# Design review: a nanobody against an NADP-dependent oxidoreductase domain

The target is an NADP-dependent oxidoreductase domain-containing protein from Mesangiospermae.

Target sequence: ALYQSEEPLGAAIADALRAGAIRSRDELFITSKLWCSDAHPHLVLSALQKTLRNLQLEYLDLYLVHWPVSTRPGKYELPPAKEDLLPIDMSEVWRAMEECHALGLTKSIGVSNLSSKKLETLLSVAKIPPAVNQVEVNPLWQQQKLREFCVAKGIQVCAYSPLGAKGTHWGQNWVMDCGVLKEIAAAKGKTLAQICLRWVYEQGDCVLVKSFNEERMVENLDILDWELSDEDKHKIGQIPQRKGFPGYDFVSDDGPYKSTEELWDGEIK

Starting nanobody, numbered sequentially rather than by an antibody scheme: QVQLVETGGGLVQPGGSLRLSCTASGFHPFSRLMTWYRQAPGKQRELVAVIDIISGKTNYTDSVRGRFTISRDNTKNMVYLQMNSLKPEDTAVYYCNVPLSSSWGQGTQVTVSS

The two are predicted to dock like this:
Amino acid sequence: ALYQSEEPLGAAIADALRAGAIRSRDELFITSKLWCSDAHPHLVLSALQKTLRNLQLEYLDLYLVHWPVSTRPGKYELPPAKEDLLPIDMSEVWRAMEECHALGLTKSIGVSNLSSKKLETLLSVAKIPPAVNQVEVNPLWQQQKLREFCVAKGIQVCAYSPLGAKGTHWGQNWVMDCGVLKEIAAAKGKTLAQICLRWVYEQGDCVLVKSFNEERMVENLDILDWELSDEDKHKIGQIPQRKGFPGYDFVSDDGPYKSTEELWDGEIK
Amino acid sequence: QVQLVETGGGLVQPGGSLRLSCTASGFHPFSRLMTWYRQAPGKQRELVAVIDIISGKTNYTDSVRGRFTISRDNTKNMVYLQMNSLKPEDTAVYYCNVPLSSSWGQGTQVTVSS
Repeated sequence: ALYQSEEPLGAAIADALRAGAIRSRDELFITSKLWCSDAHPHLVLSALQKTLRNLQLEYLDLYLVHWPVSTRPGKYELPPAKEDLLPIDMSEVWRAMEECHALGLTKSIGVSNLSSKKLETLLSVAKIPPAVNQVEVNPLWQQQKLREFCVAKGIQVCAYSPLGAKGTHWGQNWVMDCGVLKEIAAAKGKTLAQICLRWVYEQGDCVLVKSFNEERMVENLDILDWELSDEDKHKIGQIPQRKGFPGYDFVSDDGPYKSTEELWDGEIK
Repeated sequence: QVQLVETGGGLVQPGGSLRLSCTASGFHPFSRLMTWYRQAPGKQRELVAVIDIISGKTNYTDSVRGRFTISRDNTKNMVYLQMNSLKPEDTAVYYCNVPLSSSWGQGTQVTVSS
């Protein structure tokens, strides 16, 4: 189920190349992620090869370990069943990711949803450090400590949900209701979305809304020819913080993480 | 694709200085960090310095903090590593890198000998 969008996307990419809308594959930056049920050392290569077949590509630009959690092989239900949650052998999964890179199947490898503590552990055994840690970053979940850790280790932060928890089941989006952001947007004559994306950009994070068209989205939203003032940045820095994606689907009494606190190693508040 | 070329290495006496340069072409829009690594004979590459080319924030490994300075010139797509108070332990091949780069250049040799 998780990978089912890959075949339609692959067909669209092939059509765009045939029609000349994209001159060559190297104009594209294609990212995909290793799902938890394939996060076992012996399954990583075959999962990447399946992704490449579904996308009709010879290589990815970036392949990420999706979560620091494994689930029972062959189970692709979303959300995963709680009884299927397993501890990840990150050291050996990463070794398999390094092998995929050595084979030329992906140009870069990285992770998603890793805390500073989990990154530090990974770095202690990695021969190729992760290029990316893709995590939630927006004005209501700024992650200054994690971002500083990543920069210090040469790991690029890529922000998912830069506009907040848009599309929550009940329509709740704390970013869109934030008075501080509304005031800054009004004063600068910009939209809330523009303020949020510019802020993420100014933090040095890559802005990622979906895995392969970030550059065009940034240009289309017109966020590159203006800047936030020091006062704007200070006000944004004071916004009360609340994580939009705490990862409840990966928490259970019988699984590897008994709480979101354990999943994030305390980087949840 | 990003292509990175390092220059500025050489032989220097302990206590001396060198300035390394890194020219980047085909800069990748997703990667905003530029880094310097070094590799001494028989050792793994180690991170030396990092700069966020947008915010200007920097960081250094402990062994060079206070002696090395990473800086940028965005108008020339260049990153520099100013190395002061050089020690024999700084002898290595120095590489610049972008985290999403799929390859390393040839690097530039720095040799500090008494």

The structures and binding effects described here are all computed predictions, not measurements.

## CDR3 and CDR1 around target Phe29

Trial 1 changes binder Leu100 to Ile in CDR3. The leucine rests against target Phe29, Leu62 and Val132 and makes a backbone hydrogen bond to Ser108. With this substitution, predicted binding improves over the starting design, and Ile100 is carried forward. Isoleucine trades target Leu62 for Gln156 and keeps the rest, while binder Phe30 gains a backbone hydrogen bond to Gln156. Branching closer to the backbone may suit this largely hydrophobic patch better.

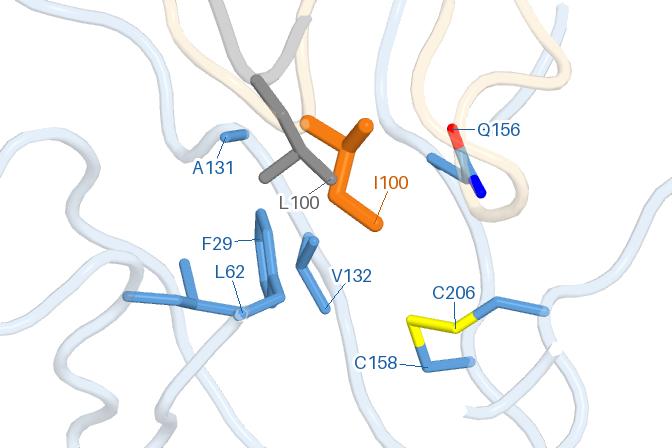
Binder Leu100 to Ile, with the old side chain gray, the new one orange and target residues, including Phe29, Val132 and Gln156, blue. Throughout, dashed lines are the polar contacts of just the one model drawn; the text follows the consensus of the predictions, so the two can differ.

Trial 2 combines binder Phe30 to Leu in CDR1 with Lys57 to Arg in CDR2. Besides its backbone bond, Phe30 touches target Phe29, Cys206 and Glu214, while Lys57 has no stable partner. Compared with the running best, the pair produces tighter predicted binding, and both substitutions are kept. Leu30 gives up only Glu214, and Arg57 lies near the similarly charged target Arg147. Binder Arg32 settles against target Asp205 and Cys206 but loses its hydrogen bond to Tyr201. A smaller residue 30 may let CDR1 seat better, although neither substitution can be credited alone.

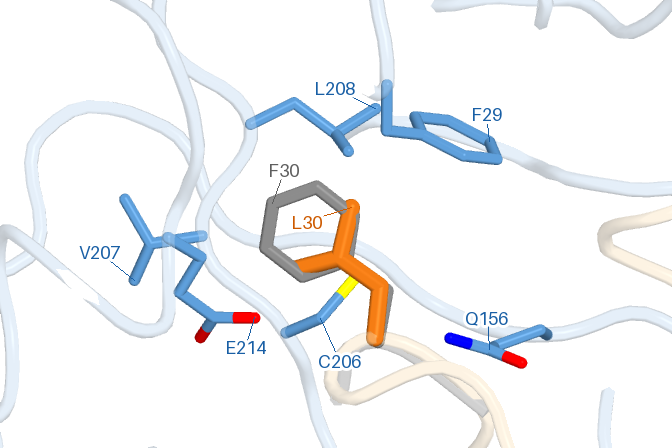
Binder Phe30 to Leu, near target Phe29, Gln156, Cys206 and Glu214.

## CDR1 along target Val151 to Gln156

Trial 3 changes binder Leu33 to Ala, where the leucine lies across target Val151, Gly154, Ile155 and Gln156. When alanine goes in, predicted affinity falls sharply below that of the running best. Ala33 makes a backbone hydrogen bond to Gln156 but retains none of the packing, and binder Leu30 loses its own bond to Gln156. A methyl group is probably too small to cover this surface.

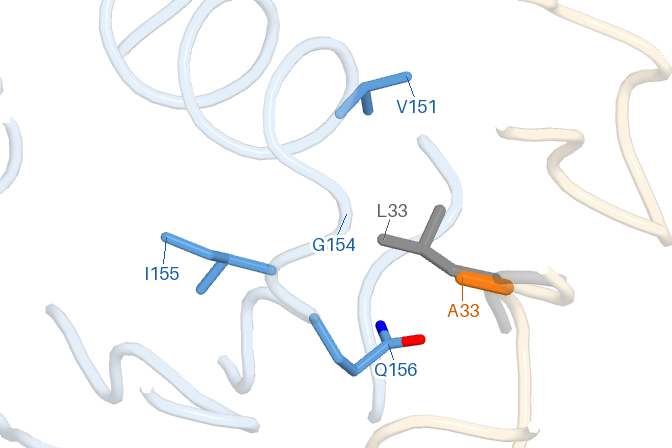
Binder Leu33 to Ala, beside target Val151, Gly154, Ile155 and Gln156.

Trial 4 changes the same binder residue, Leu33, to Phe, starting from the same contacts. For predicted binding, the substitution is very harmful, and Leu33 stays. The ring reaches target Val151, Ile155 and Gln156 but not Gly154. Binder Val50 also loses target Val151, and binder Arg32 no longer packs against Asp205 and Cys206. Together with the alanine result, this suggests that the site needs a particular size and shape as well as hydrophobicity.

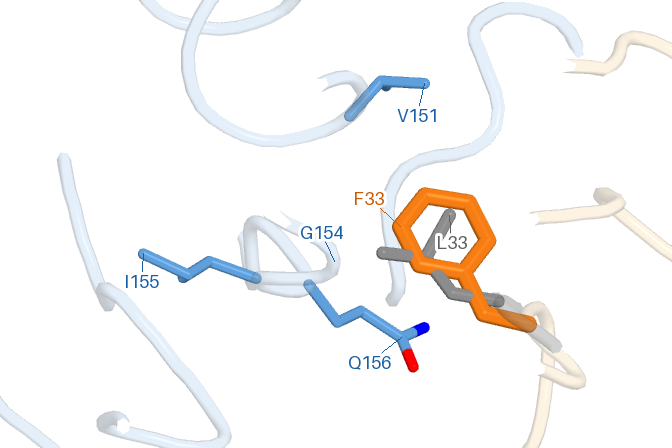
Binder Leu33 to Phe, beside target Val151, Gly154, Ile155 and Gln156.

## CDR2 and the edge of CDR1

Trial 5 changes binder Arg57 to Gly, removing the positive charge near target Arg147. If glycine is introduced, binding is expected to weaken, so the running best keeps arginine. Gly57 makes no lasting contact, and binder Val50 comes away from target Val151. Charge repulsion alone would predict the opposite outcome, so glycine's flexibility may be unsettling CDR2.

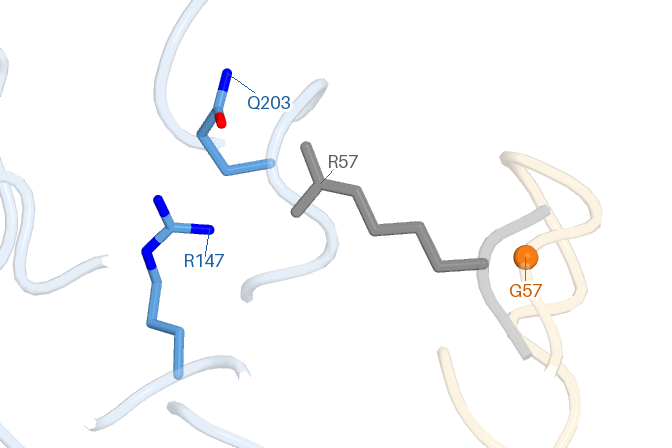
Binder Arg57 to Gly, with target Arg147 and Gln203.

Trial 6 changes binder Asn59 to Ile, at a CDR2 position that touches target Ala152. Modelling suggests poorer binding than the running best, and the substitution is dropped. Isoleucine adds target Val151, but binder Leu33 loses Ile155, and binder Arg32 exchanges its packing against Asp205 and Cys206 for a hydrogen bond to the Tyr201 backbone. The local gain may come at the expense of the CDR1 fit.

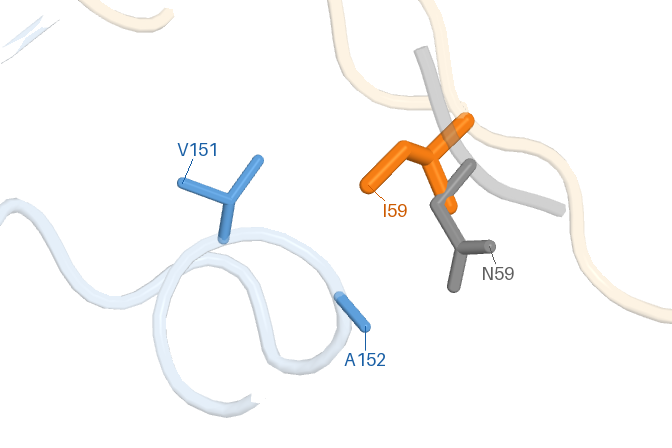
Binder Asn59 to Ile, next to target Val151 and Ala152.

Trial 7 changes binder Thr35 to Tyr in CDR1, where threonine only grazes target Gly154. With this substitution, predicted binding suffers badly, and Thr35 stays. Tyrosine presses against Gly154 and hydrogen bonds to the target Val151 backbone, but binder Leu30 and Arg32 both lose their backbone bonds to target Gln156. The large ring probably props CDR1 away from that strand.

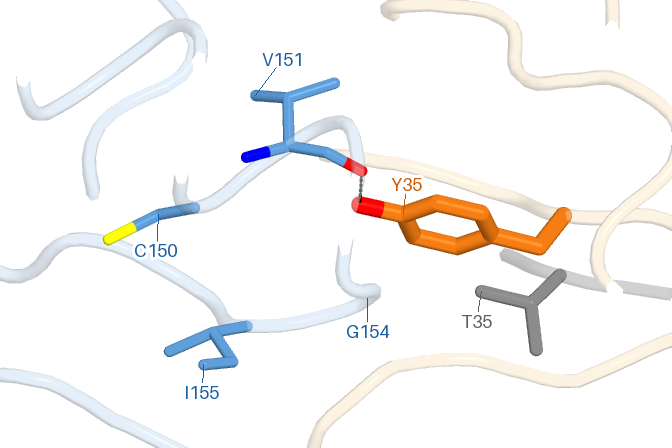
Binder Thr35 to Tyr, near target Cys150, Val151, Gly154 and Ile155.

Trial 8 changes binder Asp52 to Asn in CDR2. The aspartate makes only marginal contact with target Gln203 and Gly204. Compared with the running best, asparagine produces tighter predicted binding and is carried forward. It sits against Gly204 and hydrogen bonds to its backbone, with no contact changes elsewhere. The likely reason is that an amide can donate a hydrogen bond to a backbone carbonyl, which a similarly sized carboxylate cannot.

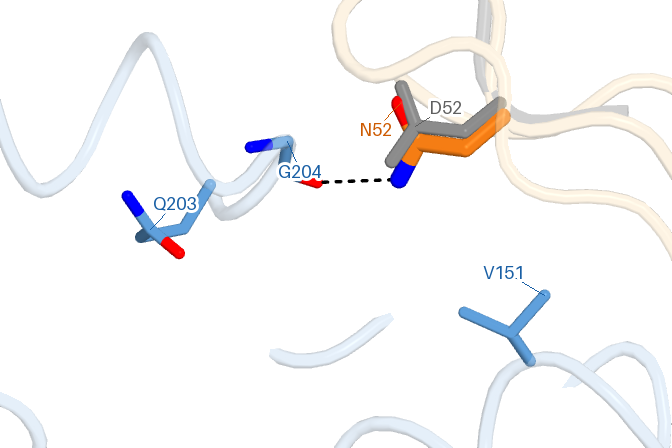
Binder Asp52 to Asn, with target Val151, Gln203 and Gly204.

Trial 9 changes binder Asn59, still resting on target Ala152, to Glu. When glutamate goes in, predicted affinity holds about level, and the running best is retained. Glu59 adds contact with target Val151, and binder Arg57 is no longer close to target Arg147. Both changes look favorable, so the contacts do not explain the lack of gain.

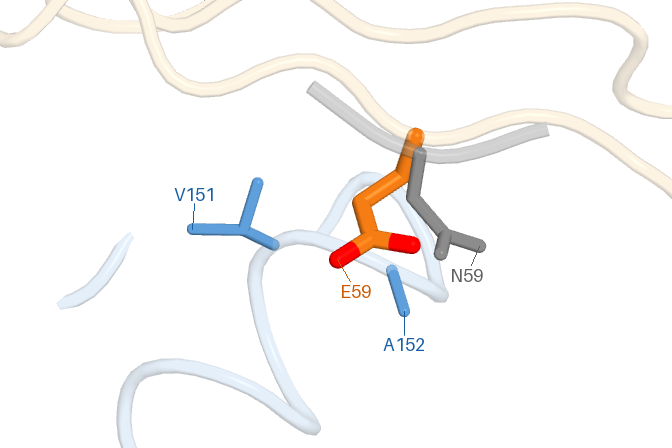
Binder Asn59 to Glu, next to target Val151 and Ala152.

## CDR1 and CDR2 at target Val151 and Phe29

Trial 10 pairs binder Leu33 to Tyr with Ser101 to Asn in CDR3. In the running best, Leu33 touches target Gly154, Ile155 and Gln156, while Ser101 just brushes Ser108. For predicted binding, the pair is harmful, and neither substitution is kept. Tyr33 adds target Val151 and a hydrogen bond to the Ile155 backbone, while Asn101 remains peripheral. Binder Val50 loses Val151, as it does with Phe33. Crowding by an aromatic ring is plausible, though a cost from Asn101 cannot be excluded.

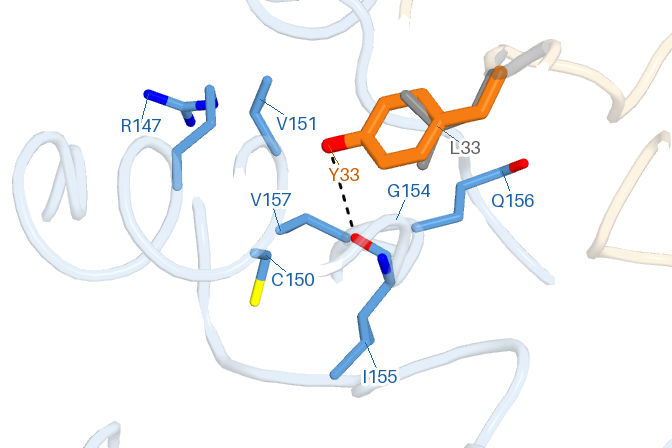
Binder Leu33 to Tyr, beside target Val151, Gly154, Ile155 and Gln156.

Trial 11 changes binder Leu30 to Val. The leucine touches target Phe29 and bonds through its backbone to Gln156. If valine is introduced, binding is expected to stay about the same, so Leu30 remains. Valine preserves both interactions and adds target Leu208, suggesting that either aliphatic side chain can serve here.

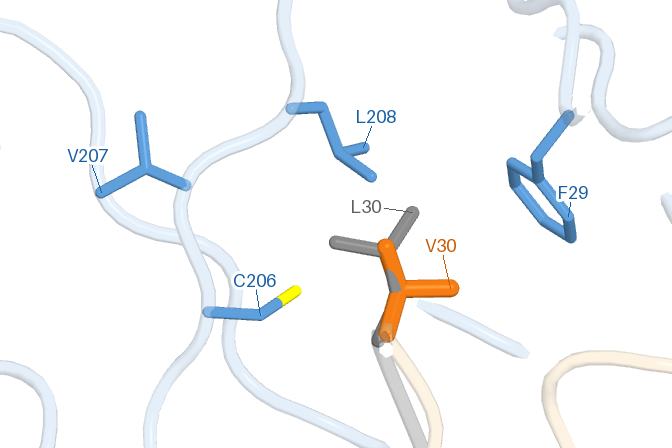
Binder Leu30 to Val, near target Phe29, Cys206, Val207 and Leu208.

Trial 12 changes binder Asn59 to Val, again opposite target Ala152. Modelling suggests essentially unchanged binding, and the running best keeps Asn59. Valine retains Ala152, while binder Val50 loses target Val151 and Gly154 and binder Ile54 loses Gly204. Since valine and glutamate are both tolerated, the earlier isoleucine penalty is hard to attribute to branching or length alone.

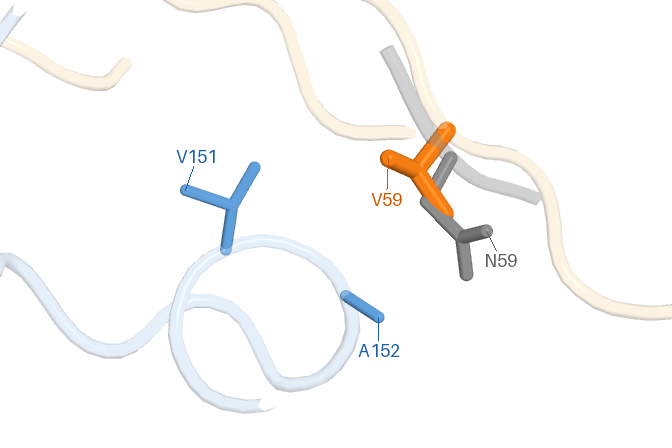
Binder Asn59 to Val, next to target Val151 and Ala152.

## CDR3 around target Ser108

Trial 13 combines binder Ile100 to Gln with Ser102 to Tyr. Ile100 nestles against target Phe29, Val132 and Gln156, and both binder residues make backbone hydrogen bonds to Ser108. With this pair, predicted binding suffers, and the running best stands. Gln100 makes only glancing contacts, Tyr102 lies against target His101, Ser108 and Ile128, and both bonds to Ser108 disappear. Binder Leu30 also loses its bond to Gln156. A polar side chain at the hydrophobic patch is a likely cause, but the trial does not isolate it.

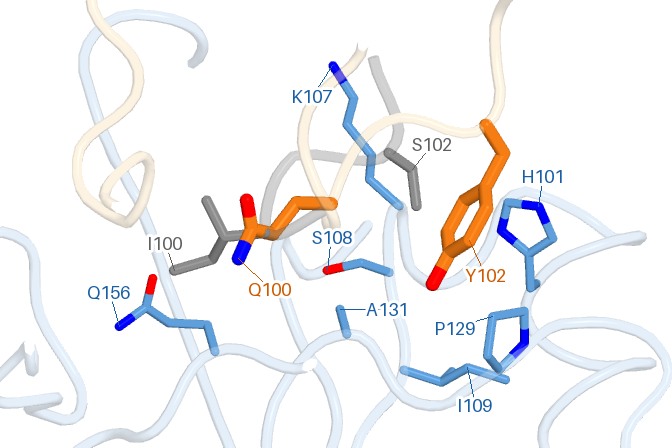
Binder Ile100 to Gln and Ser102 to Tyr, with target His101, Lys107, Ser108, Ala131 and Gln156.

Trial 14 combines binder Arg57 to Leu with Ser102 to Leu. Arg57 sits near target Arg147, and Ser102 has its backbone bond to Ser108. Compared with the running best, the pair produces roughly equivalent predicted binding and is not adopted. Leu57 meets target Glu148 and Val151, while Leu102 trades the hydrogen bond for packing against His101, Ser108 and Ile128. Each substitution may be neutral, or their effects may cancel.

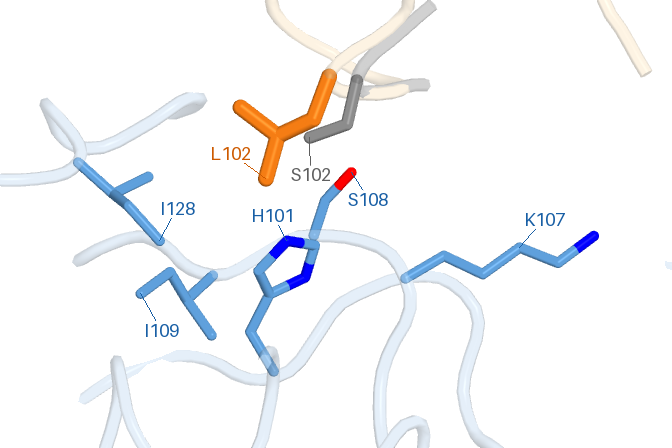
Binder Ser102 to Leu, near target His101, Ser108 and Ile128.

## The whole interface

The best design overall comes from trial 8 and carries Phe30 to Leu, Asp52 to Asn, Lys57 to Arg and Leu100 to Ile. It is predicted to bind far better than the starting nanobody, and its interface is modelled with confidence.

Final sequence: QVQLVETGGGLVQPGGSLRLSCTASGFHPLSRLMTWYRQAPGKQRELVAVINIISGRTNYTDSVRGRFTISRDNTKNMVYLQMNSLKPEDTAVYYCNVPISSSWGQGTQVTVSS

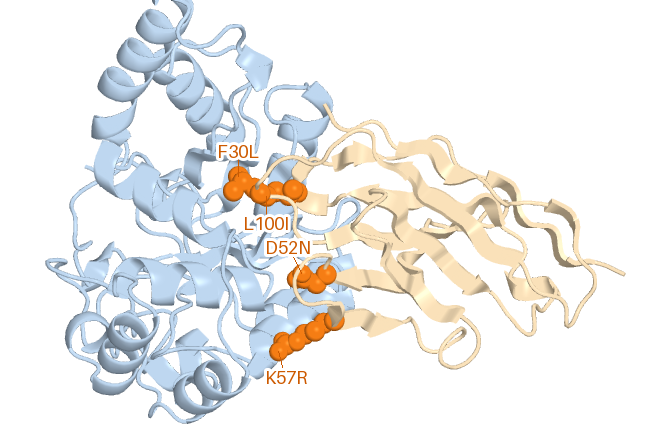
The final complex, with the target pale blue, the binder pale orange and the side chains that differ from the start as orange spheres.

The predictions favor a binder that holds CDR1 against target Gln156 through backbone hydrogen bonds from binder positions 30 and 32, with Arg32 reaching across to target Tyr201 and Gly204 to Cys206. Around those bonds, they favor medium-sized aliphatic side chains on the binder: leucine at 33 along target Gly154 to Gln156, isoleucine at 100 against Phe29 and Val132, and leucine or valine at 30 beside Phe29. At binder position 52, they prefer a neutral amide that can bond to the target Gly204 backbone.

They disfavor alanine or phenylalanine at binder position 33, tyrosine at 35, glycine at 57 and isoleucine at 59. Tyrosine at 33 and glutamine at 100 are also suspect, though each appears only in a pair. Extra packing at 57, 59 and 102 brings no predicted gain in these trials, and new contacts appear to be a poor trade when they disturb the fit of CDR1.